Q: How does a small protein grip a helical surface where nonpolar side chains and tyrosines lie among charged groups that prefer to stay in water? That is the problem at this site on a bacterial HEPN domain-containing protein.

The target sequence is: MSAFQHTELAGGRWAEMTLAEQMLNIGSEVSRANRWKSKGNEEQCHRAADRALELISLTIDAQRGKHDLGEFCRLYEVLADYYYGDNIYQTDPVKLQRSFDIFYATETSRQ

The starting minibinder, 63 residues long, is: MPKSIRYFLRFLKFMRTGKGSAEEKREAYREVLSNPDVTDAEKEVARYQYRRFPSARRAILLR

In silico complex, binder last:
């Protein structure tokens, strides 16, 4: 699944996916952004980062009133800071990628 | 860089550096929430951050 403009996904398709599926898709964009960043390709890195930020924004919108938003809000903050900001949080891109895997494993455990 | 992210990062940096008074931080917060170029999701993130760090006191955010 490739990311695209929010208007089509905001129509409901993204919200119909499980949180685990959503996090896999966001993590895929983060992986792509990290690869471009390591190659010094800022333009392509930002394109992938933009898709990741757009998707997590859709998750926040879809989960309002249904889920504690703290994890998603912190994720947005970290992504924006790392790819566009001053890296205030000193994010390790390997640990960042791993956090999506951990979220997926936790979510699919069903309690 | 998307325009909304630029406004959001300015807000985040201001809140995190601790340089402004509590009143200045409240004003920055209100400005972000009223900015039509900031997305609804970004406003939610700003609300989350402001509730966690409502004053000029340093915050232990990075546990």
């Amino acid at each position: 699944m490739s990311a695209f403009q929010h208007t089509e996904l905001a129509g409901g398709r993204w919200a119909e996916m499980t949180l685990a599926e959503q996090m896999l898709n966001i993590g895929s964009e983060v992986s792509r952004a990290n690869r471009w960043k390591s190659k010094g390709n800022e333009e392509q890195c930002h394109r992938a980062a933009d898709r990741a930020l757009e998707l997590i924004s859709l998750t926040i919108d879809a989960q309002r009133g249904k889920h504690d938003l703290g994890e998603f809000c912190r994720l947005y903050e970290v992504l924006a800071d790392y790819y566009y900001g001053d890296n205030i949080y000193q994010t390790d891109p390997v640990k960042l990628q791993r956090s999506f895997d951990i979220f997926y494993a936790t979510e699919t455990s069903r309690q | 860089m998307p325009k909304s992210i630029r406004y959001f990062l300015r807000f985040l940096k201001f809140m995190r550096t601790g340089k402004g008074s509590a009143e200045e931080k409240r004003e920055a917060y209100r400005e972000v929430l009223s900015n039509p170029d900031v997305t609804d999701a970004e406003k939610e993130v700003a609300r989350y951050q402001y509730r966690r760090f409502p004053s000029a006191r340093r915050a232990i955010l990075l546990r």

A: It has to cover the nonpolar patches while leaving the charges either solvated or paired. Every structure and binding outcome here comes from a prediction, and none from a measurement.

In the starting model, the binder's first helix lies against target residues including Ala80, Tyr84 and Tyr89, while its third helix covers the target's Ile60, Cys73 and Tyr76. Salt bridges join binder Lys13 to target Asp86, and binder Glu44 to target Arg64. Each mutant is made from the best design so far, which we call the template.

Q: Is Glu42Ile, in the third helix, a gain or a loss for binding?

A: A predicted loss. Binder Glu42 rests against target Tyr76 and hydrogen-bonds to it. Isoleucine keeps the packing but has no polar group for the bond, which probably explains the setback. Binder Pro2 also loses touch with target Tyr84.

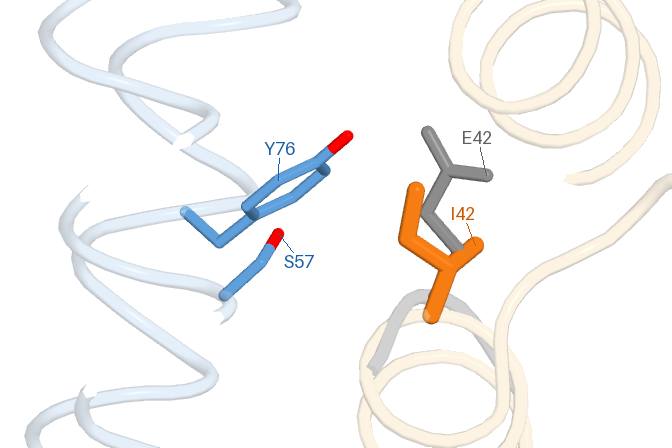
Glu42Ile is shown near target Ser57 and Tyr76, with the old side chain in gray, the new one in orange and target residues in blue. Dashes in these pictures mark polar contacts in a single prediction; a bond that most other predictions lack is treated as absent in the text.

Q: Is Leu9Phe, in the first helix, an improvement or a regression?

A: A large regression in predicted binding. Binder Leu9 fits against target Ala80, Tyr84 and Gly85, whereas phenylalanine loses Ala80. The broad, flat ring seems unable to settle where the branched leucine does.

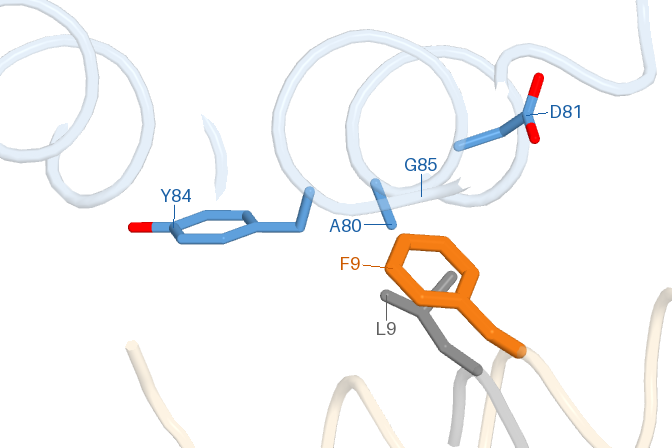
Leu9Phe is shown with target Ala80, Asp81, Tyr84 and Gly85.

Q: Rank Pro2Trp/Glu42Phe against the template. Which binds more strongly?

A: The template, by a wide predicted margin. Binder Pro2, in the opening loop, touches target Asp50 and Tyr84, and binder Glu42 bonds to target Tyr76. With both replaced by large aromatics, the binder cannot be placed reliably, so there are no new contacts to interpret and neither mutation can be singled out.

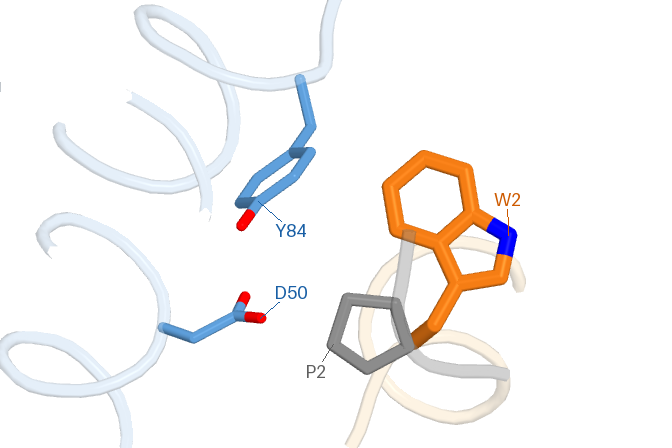
Pro2Trp is shown with target Asp50 and Tyr84.

Q: How does binding shift, if at all, with Tyr48Ser in the third helix?

A: It shifts upward in the prediction, and this mutant becomes the template. Binder Tyr48 lies against target Gly70 and Cys73, while serine touches only Cys73. Nearby, target Edge contacts change as well: the target's Glu77 gains packing from binder Val45 and loses its hydrogen bond with binder Gln49. Removing the bulky ring may let the helix sit more comfortably.

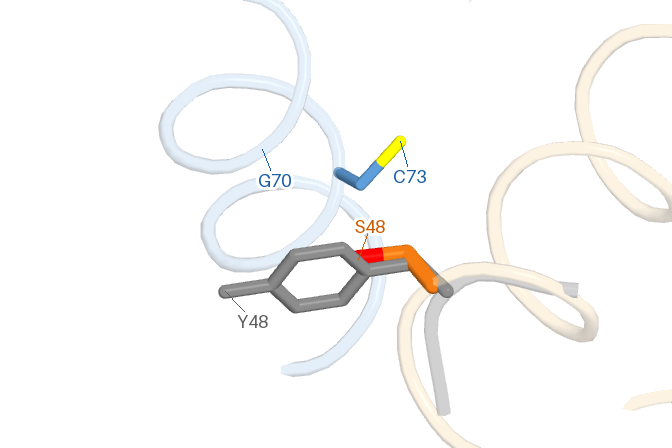
Tyr48Ser is shown with target Gly70 and Cys73.

Q: How does Leu12Met, in the first helix, compare with this template in affinity?

A: It is predicted to fall short. Binder Leu12 touches target Ile88 and Tyr89. Methionine keeps both and also reaches the target's Glu77 and Asp81. Covering those acids without offering them a polar partner may cost more than the added contact returns.

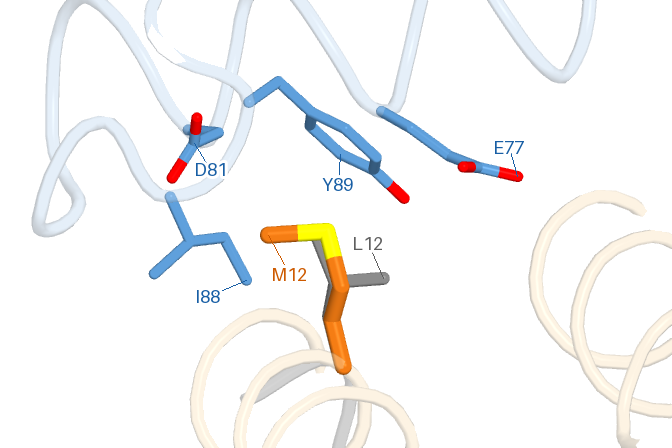
Leu12Met is shown with target Glu77, Asp81, Ile88 and Tyr89.

Q: Is Ile5Leu, earlier in that helix, a gain or a loss?

A: Seemingly neither; the prediction is a wash, so the template stays. Binder Ile5 touches target Tyr84, and leucine adds target Tyr76. However, the binder shifts, parting its Phe8 from target Glu77 and its Ala41 from target Ile60. The changes plausibly cancel.

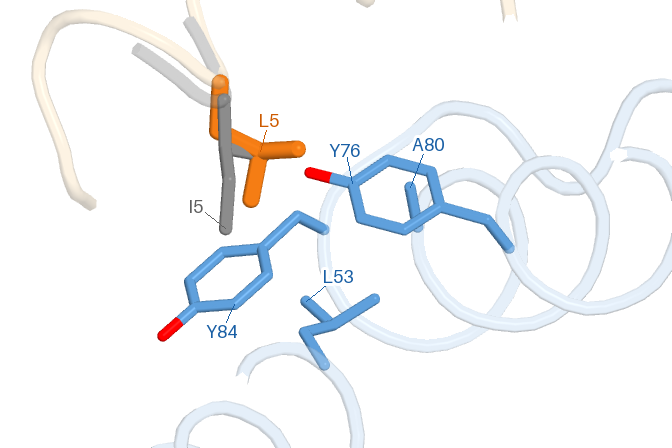
Ile5Leu is shown with target Leu53, Tyr76, Ala80 and Tyr84.

Q: Does Gln49Arg, in the third helix, improve binding or set it back?

A: It sets predicted binding back. Binder Gln49 simply rests on target Glu77. Arginine forms a salt bridge with that acid and a hydrogen bond to target Tyr89, and binder Leu12 now reaches the same acid. These contacts look favorable and do not explain the result, though immobilizing a long, charged side chain and stripping its water can be costly.

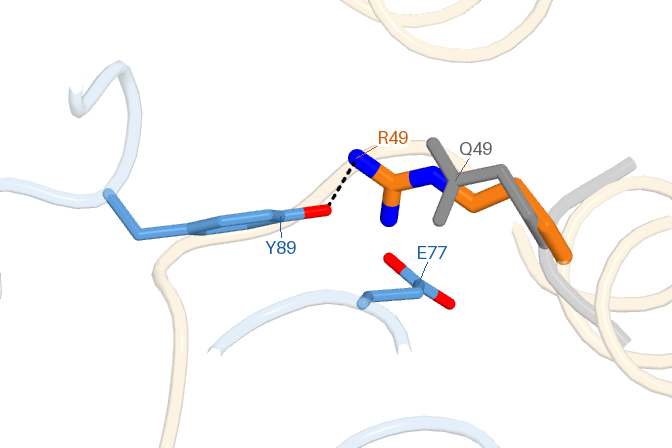
Gln49Arg is shown with target Glu77 and Tyr89.

Q: Which binds more strongly, Val45Ile or the template?

A: The template is predicted to be far stronger. Binder Val45 sits in the third helix against target Cys73, Tyr76 and Glu77. Isoleucine adds just one methylene group, yet the mutant has no dependable placement on the target. That suggests a snug space with little room to spare.

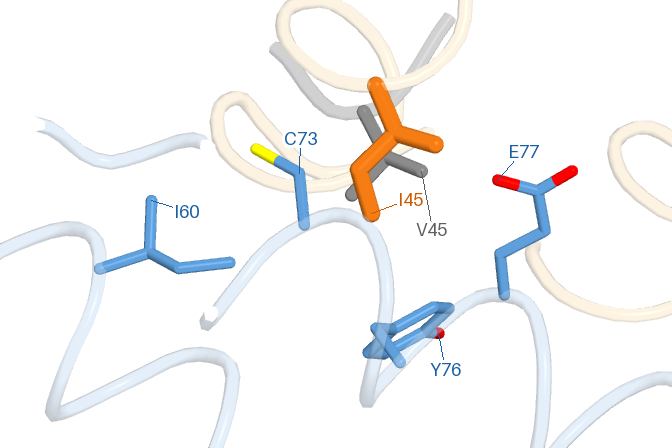
Val45Ile is shown with target Ile60, Cys73, Tyr76 and Glu77.

Q: Which way, if any, does binding move with Leu9Lys?

A: Sharply downward, as modelled. Lysine stays against target Tyr84 and hydrogen-bonds to its backbone, but gives up leucine's contacts with target Ala80 and Gly85. Binder Leu12 also leaves target Tyr89, and the bridge from binder Lys13 to target Asp86 breaks. Both replacements for leucine lose the target's Ala80, so a close nonpolar fit there appears important.

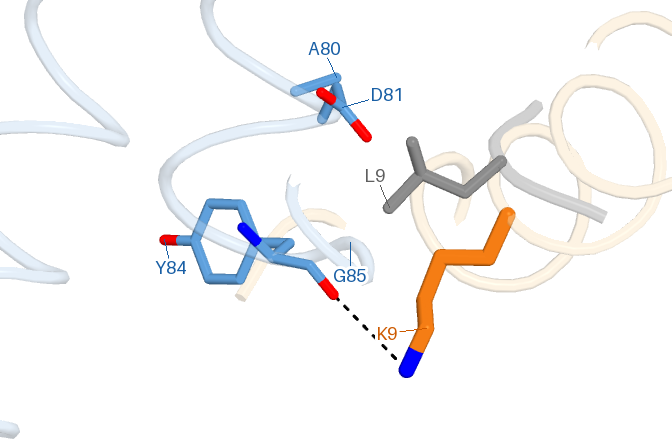
Leu9Lys is shown with target Ala80, Asp81, Tyr84 and Gly85.

Q: How does Thr39Ser/Glu44Leu compare with the template?

A: Its predicted affinity falls short. Binder position 39, in a loop, makes no lasting target contact with either side chain. In the third helix, binder Glu44 lies against target Ile60 and Leu69 and pairs with target Arg64. Leucine still touches Ile60 and Arg64 but loses Leu69 and the salt bridge. That is the likelier cause, although the two mutations are not tested separately.

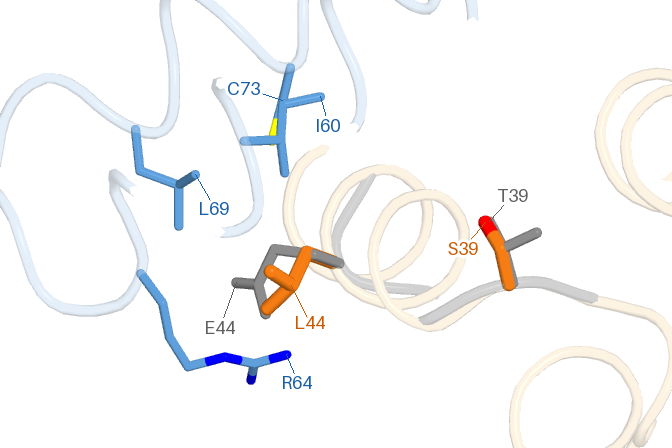
Thr39Ser/Glu44Leu is shown with target Ile60, Arg64, Leu69 and Cys73.

Q: Is Arg16Phe/Ala41Y's pair of aromatics, that is Arg16Phe/Ala41Tyr, a gain or a loss?

A: A large predicted loss. Binder Arg16, in the first helix, lies along target Ile88 and Tyr89, while binder Ala41, in the third, tucks against target Ser57 and Ile60. The mutant yields no trustworthy bound arrangement. Tyrosine may be too large for alanine's place, but the loss of arginine could also contribute.

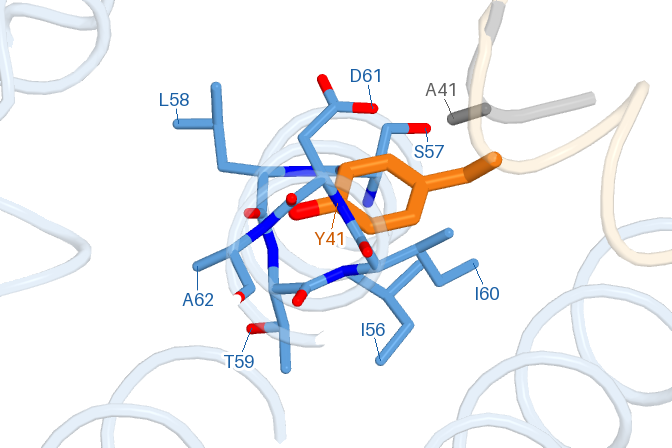
Ala41Tyr is shown with the mutant laid onto the template's pose, beside target residues Ile56 through Ala62.

Q: Is Glu42Gln an improvement or a regression?

A: Neither; it is predicted to perform on par, and the template stays. Glutamine preserves both the packing and the hydrogen bond with target Tyr76, while binder Leu12 picks up target Glu77. Set beside the isoleucine result, this suggests that hydrogen bonding matters more here than negative charge.

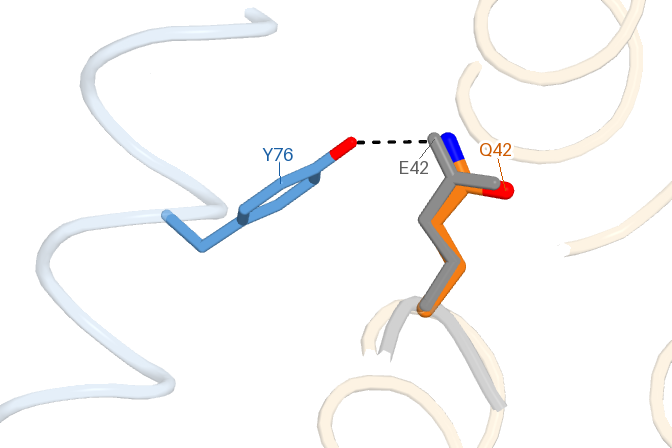
Glu42Gln is shown with target Tyr76.

Q: Rank Arg52Lys, in the third helix, against the template.

A: The template is expected to bind more strongly. Binder Arg52 forms a salt bridge with target Glu77 and lies against target Arg74 despite their like charges. Lysine loses the bridge and the packing but remains near Arg74, so it apparently keeps the repulsion without the compensation.

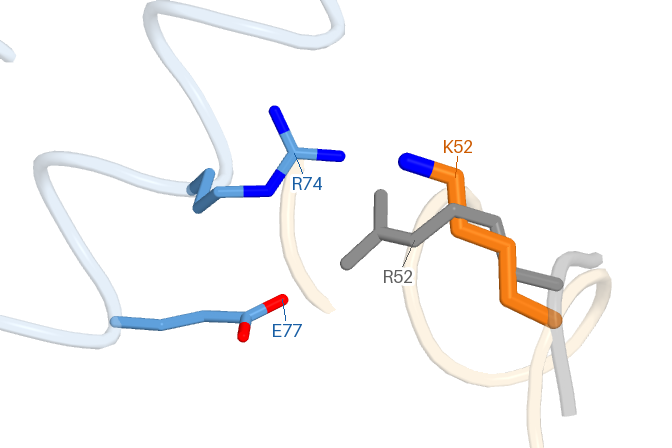
Arg52Lys is shown with target Arg74 and Glu77.

Q: How does binding respond to Asp40Tyr, at the start of that helix?

A: It shifts downward in the prediction. Binder Asp40 only grazes target Asp61 and Arg64. Tyrosine presses against both and hydrogen-bonds to Arg64, but that arginine loses its salt bridge with binder Glu44. The new interaction may displace a more valuable one, even though binder Arg47 no longer sits close to Arg64's like charge.

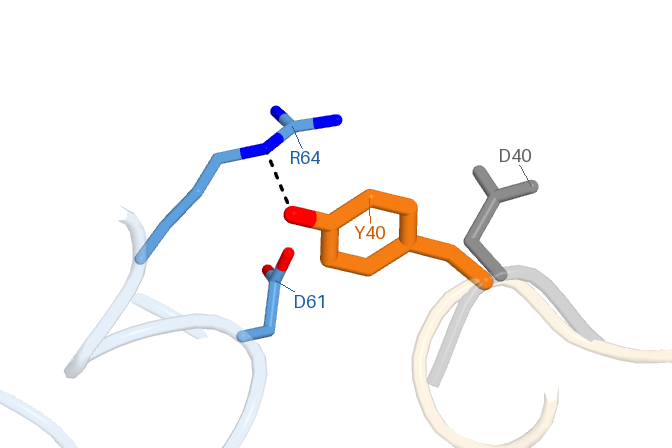
Asp40Tyr is shown with target Asp61 and Arg64.

Q: How does Ala41Gln/Val45Ile compare in affinity?

A: It is predicted to fall far short of the template. Binder Ala41 meets target Ser57 and Ile60, and binder Val45 meets target Cys73, Tyr76 and Glu77. With both enlarged, the binder's position becomes uncertain. Val45Ile causes a large drop by itself, so this mutant says little about the glutamine.

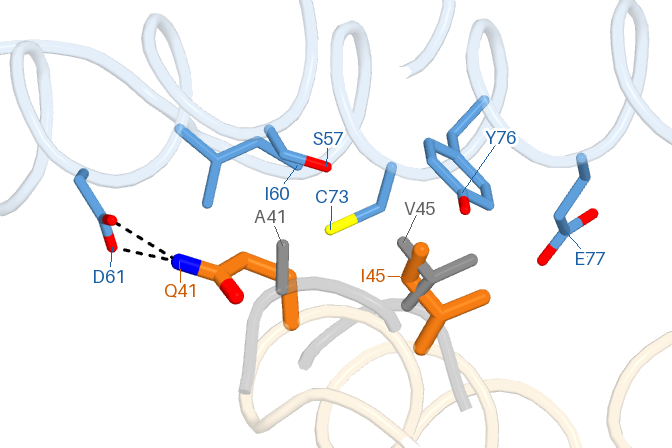
Ala41Gln/Val45Ile is shown with target Ser57, Ile60, Asp61, Cys73, Tyr76 and Glu77.

Q: Does binding gain or lose with Ile5Met?

A: It loses, according to the prediction. Methionine keeps isoleucine's contact with target Tyr84 and adds target Ala80, so the contacts offer no clear reason. Since leucine is tolerated, this position may prefer a branched side chain to a more flexible one.

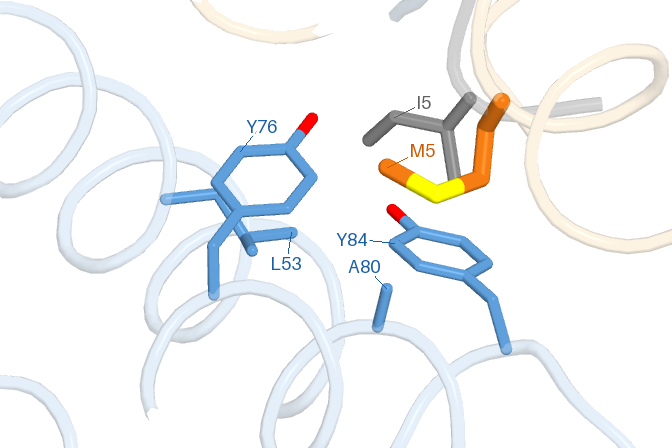
Ile5Met is shown with target Leu53, Tyr76, Ala80 and Tyr84.

Q: Is Gln49Met an improvement or a regression?

A: A predicted improvement, and it becomes the template. Methionine rests on target Glu77 just as glutamine does, and elsewhere binder Arg47 is no longer close to the like charge of target Arg64. That separation also occurs in weaker mutants, so it is hardly a full explanation. Given arginine's result at position 49, nonpolar packing along the glutamate's carbon chain may suit this spot better than pairing with its charge.

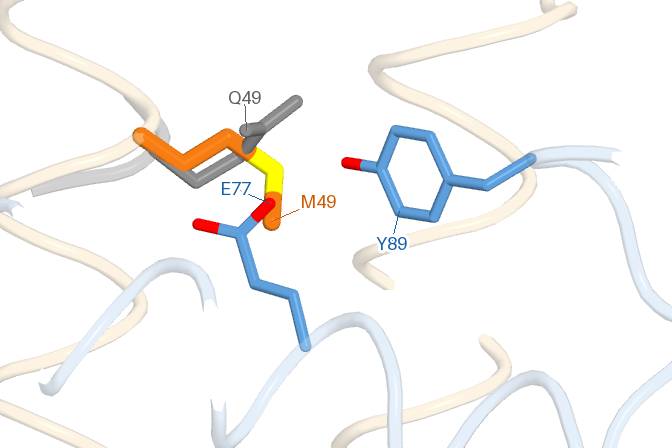
Gln49Met is shown with target Glu77 and Tyr89.

Q: Which binds more strongly, Tyr7Ala/Glu42Gln or this template?

A: The mutant appears stronger in the prediction, and both mutations carry forward. Binder position 7, in the first helix, has no consistent target contact before or after, and Gln42 retains the bond and packing with target Tyr76. Binder Leu12 loses target Tyr89, and binder Arg52 stops packing against target Arg74, so the contacts leave the gain unexplained. Glu42Gln alone is neutral on the previous template, which hints at a role for Tyr7Ala or the combination without isolating either.

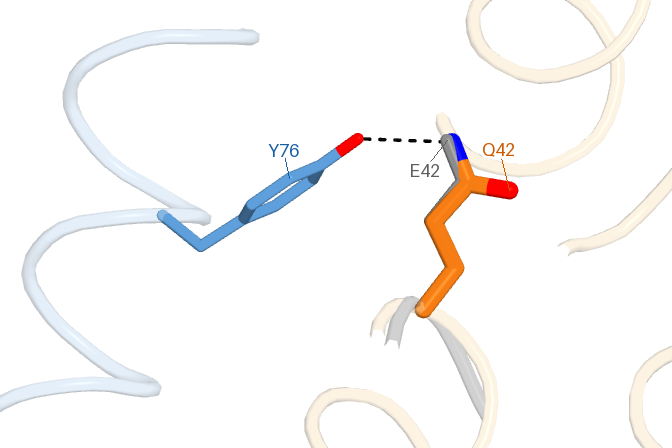
Glu42Gln is shown with target Tyr76.

Q: On this template, how does binding shift with Leu12Met?

A: Downward again, as predicted. Binder Leu12 now touches only target Glu77, and methionine adds target Asp81. On both templates the longer side chain reaches this aspartate, which supports the idea that crowding it is unfavorable. Leucine stays.

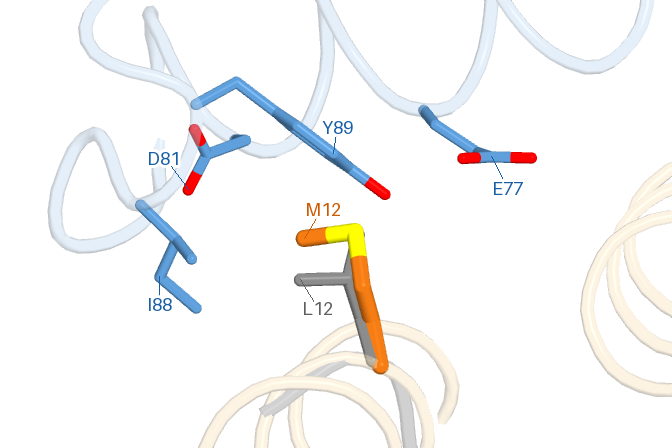
Leu12Met is shown with target Glu77, Asp81, Ile88 and Tyr89.

Q: Which design is best overall?

A: The one carrying Tyr7Ala/Glu42Gln/Tyr48Ser/Gln49Met. Its predicted binding is far better than the starting design's, and its interface is modelled with confidence.

Its sequence is: MPKSIRAFLRFLKFMRTGKGSAEEKREAYREVLSNPDVTDAQKEVARSMYRRFPSARRAILLR

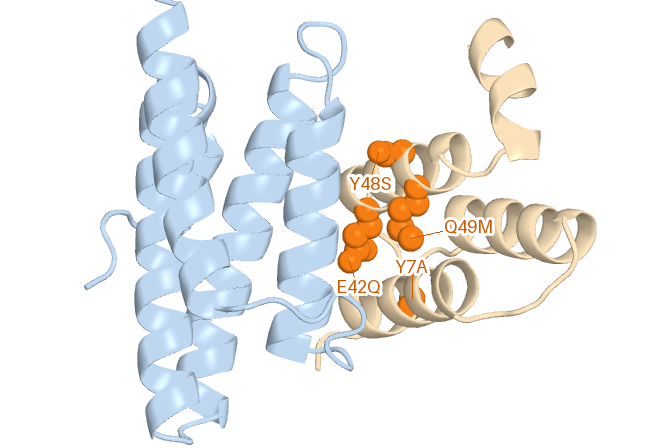
The whole final complex is shown with the target in pale blue, the binder in pale orange and the side chains that differ from the start as orange spheres.

Q: What does this target want from a binder?

A: The predictions favor two helices with closely fitted side chains. On the binder's first helix, they favor Leu9 against target Ala80, Tyr84 and Gly85, isoleucine or leucine at position 5, and leucine over methionine at 12. Binder Phe8 covers target Tyr76 and Ala80, and binder Lys13 pairs with target Asp86, though neither is tested by mutation.

On the binder's third helix, they favor valine at 45, a small serine at 48 and methionine at 49. Position 41 probably needs to stay small, but that evidence comes only from double mutants. The favored polar contacts are glutamate or glutamine at binder position 42 bonding to target Tyr76, binder Glu44 paired with target Arg64, and binder Arg52 paired with target Glu77.

The predictions disfavor extra bulk at binder position 45, a ring or a positive charge at 9, and changes that sacrifice existing salt bridges. Added contact is a poor guide by itself, since several mutants touch more of this target and are still predicted to bind it less well.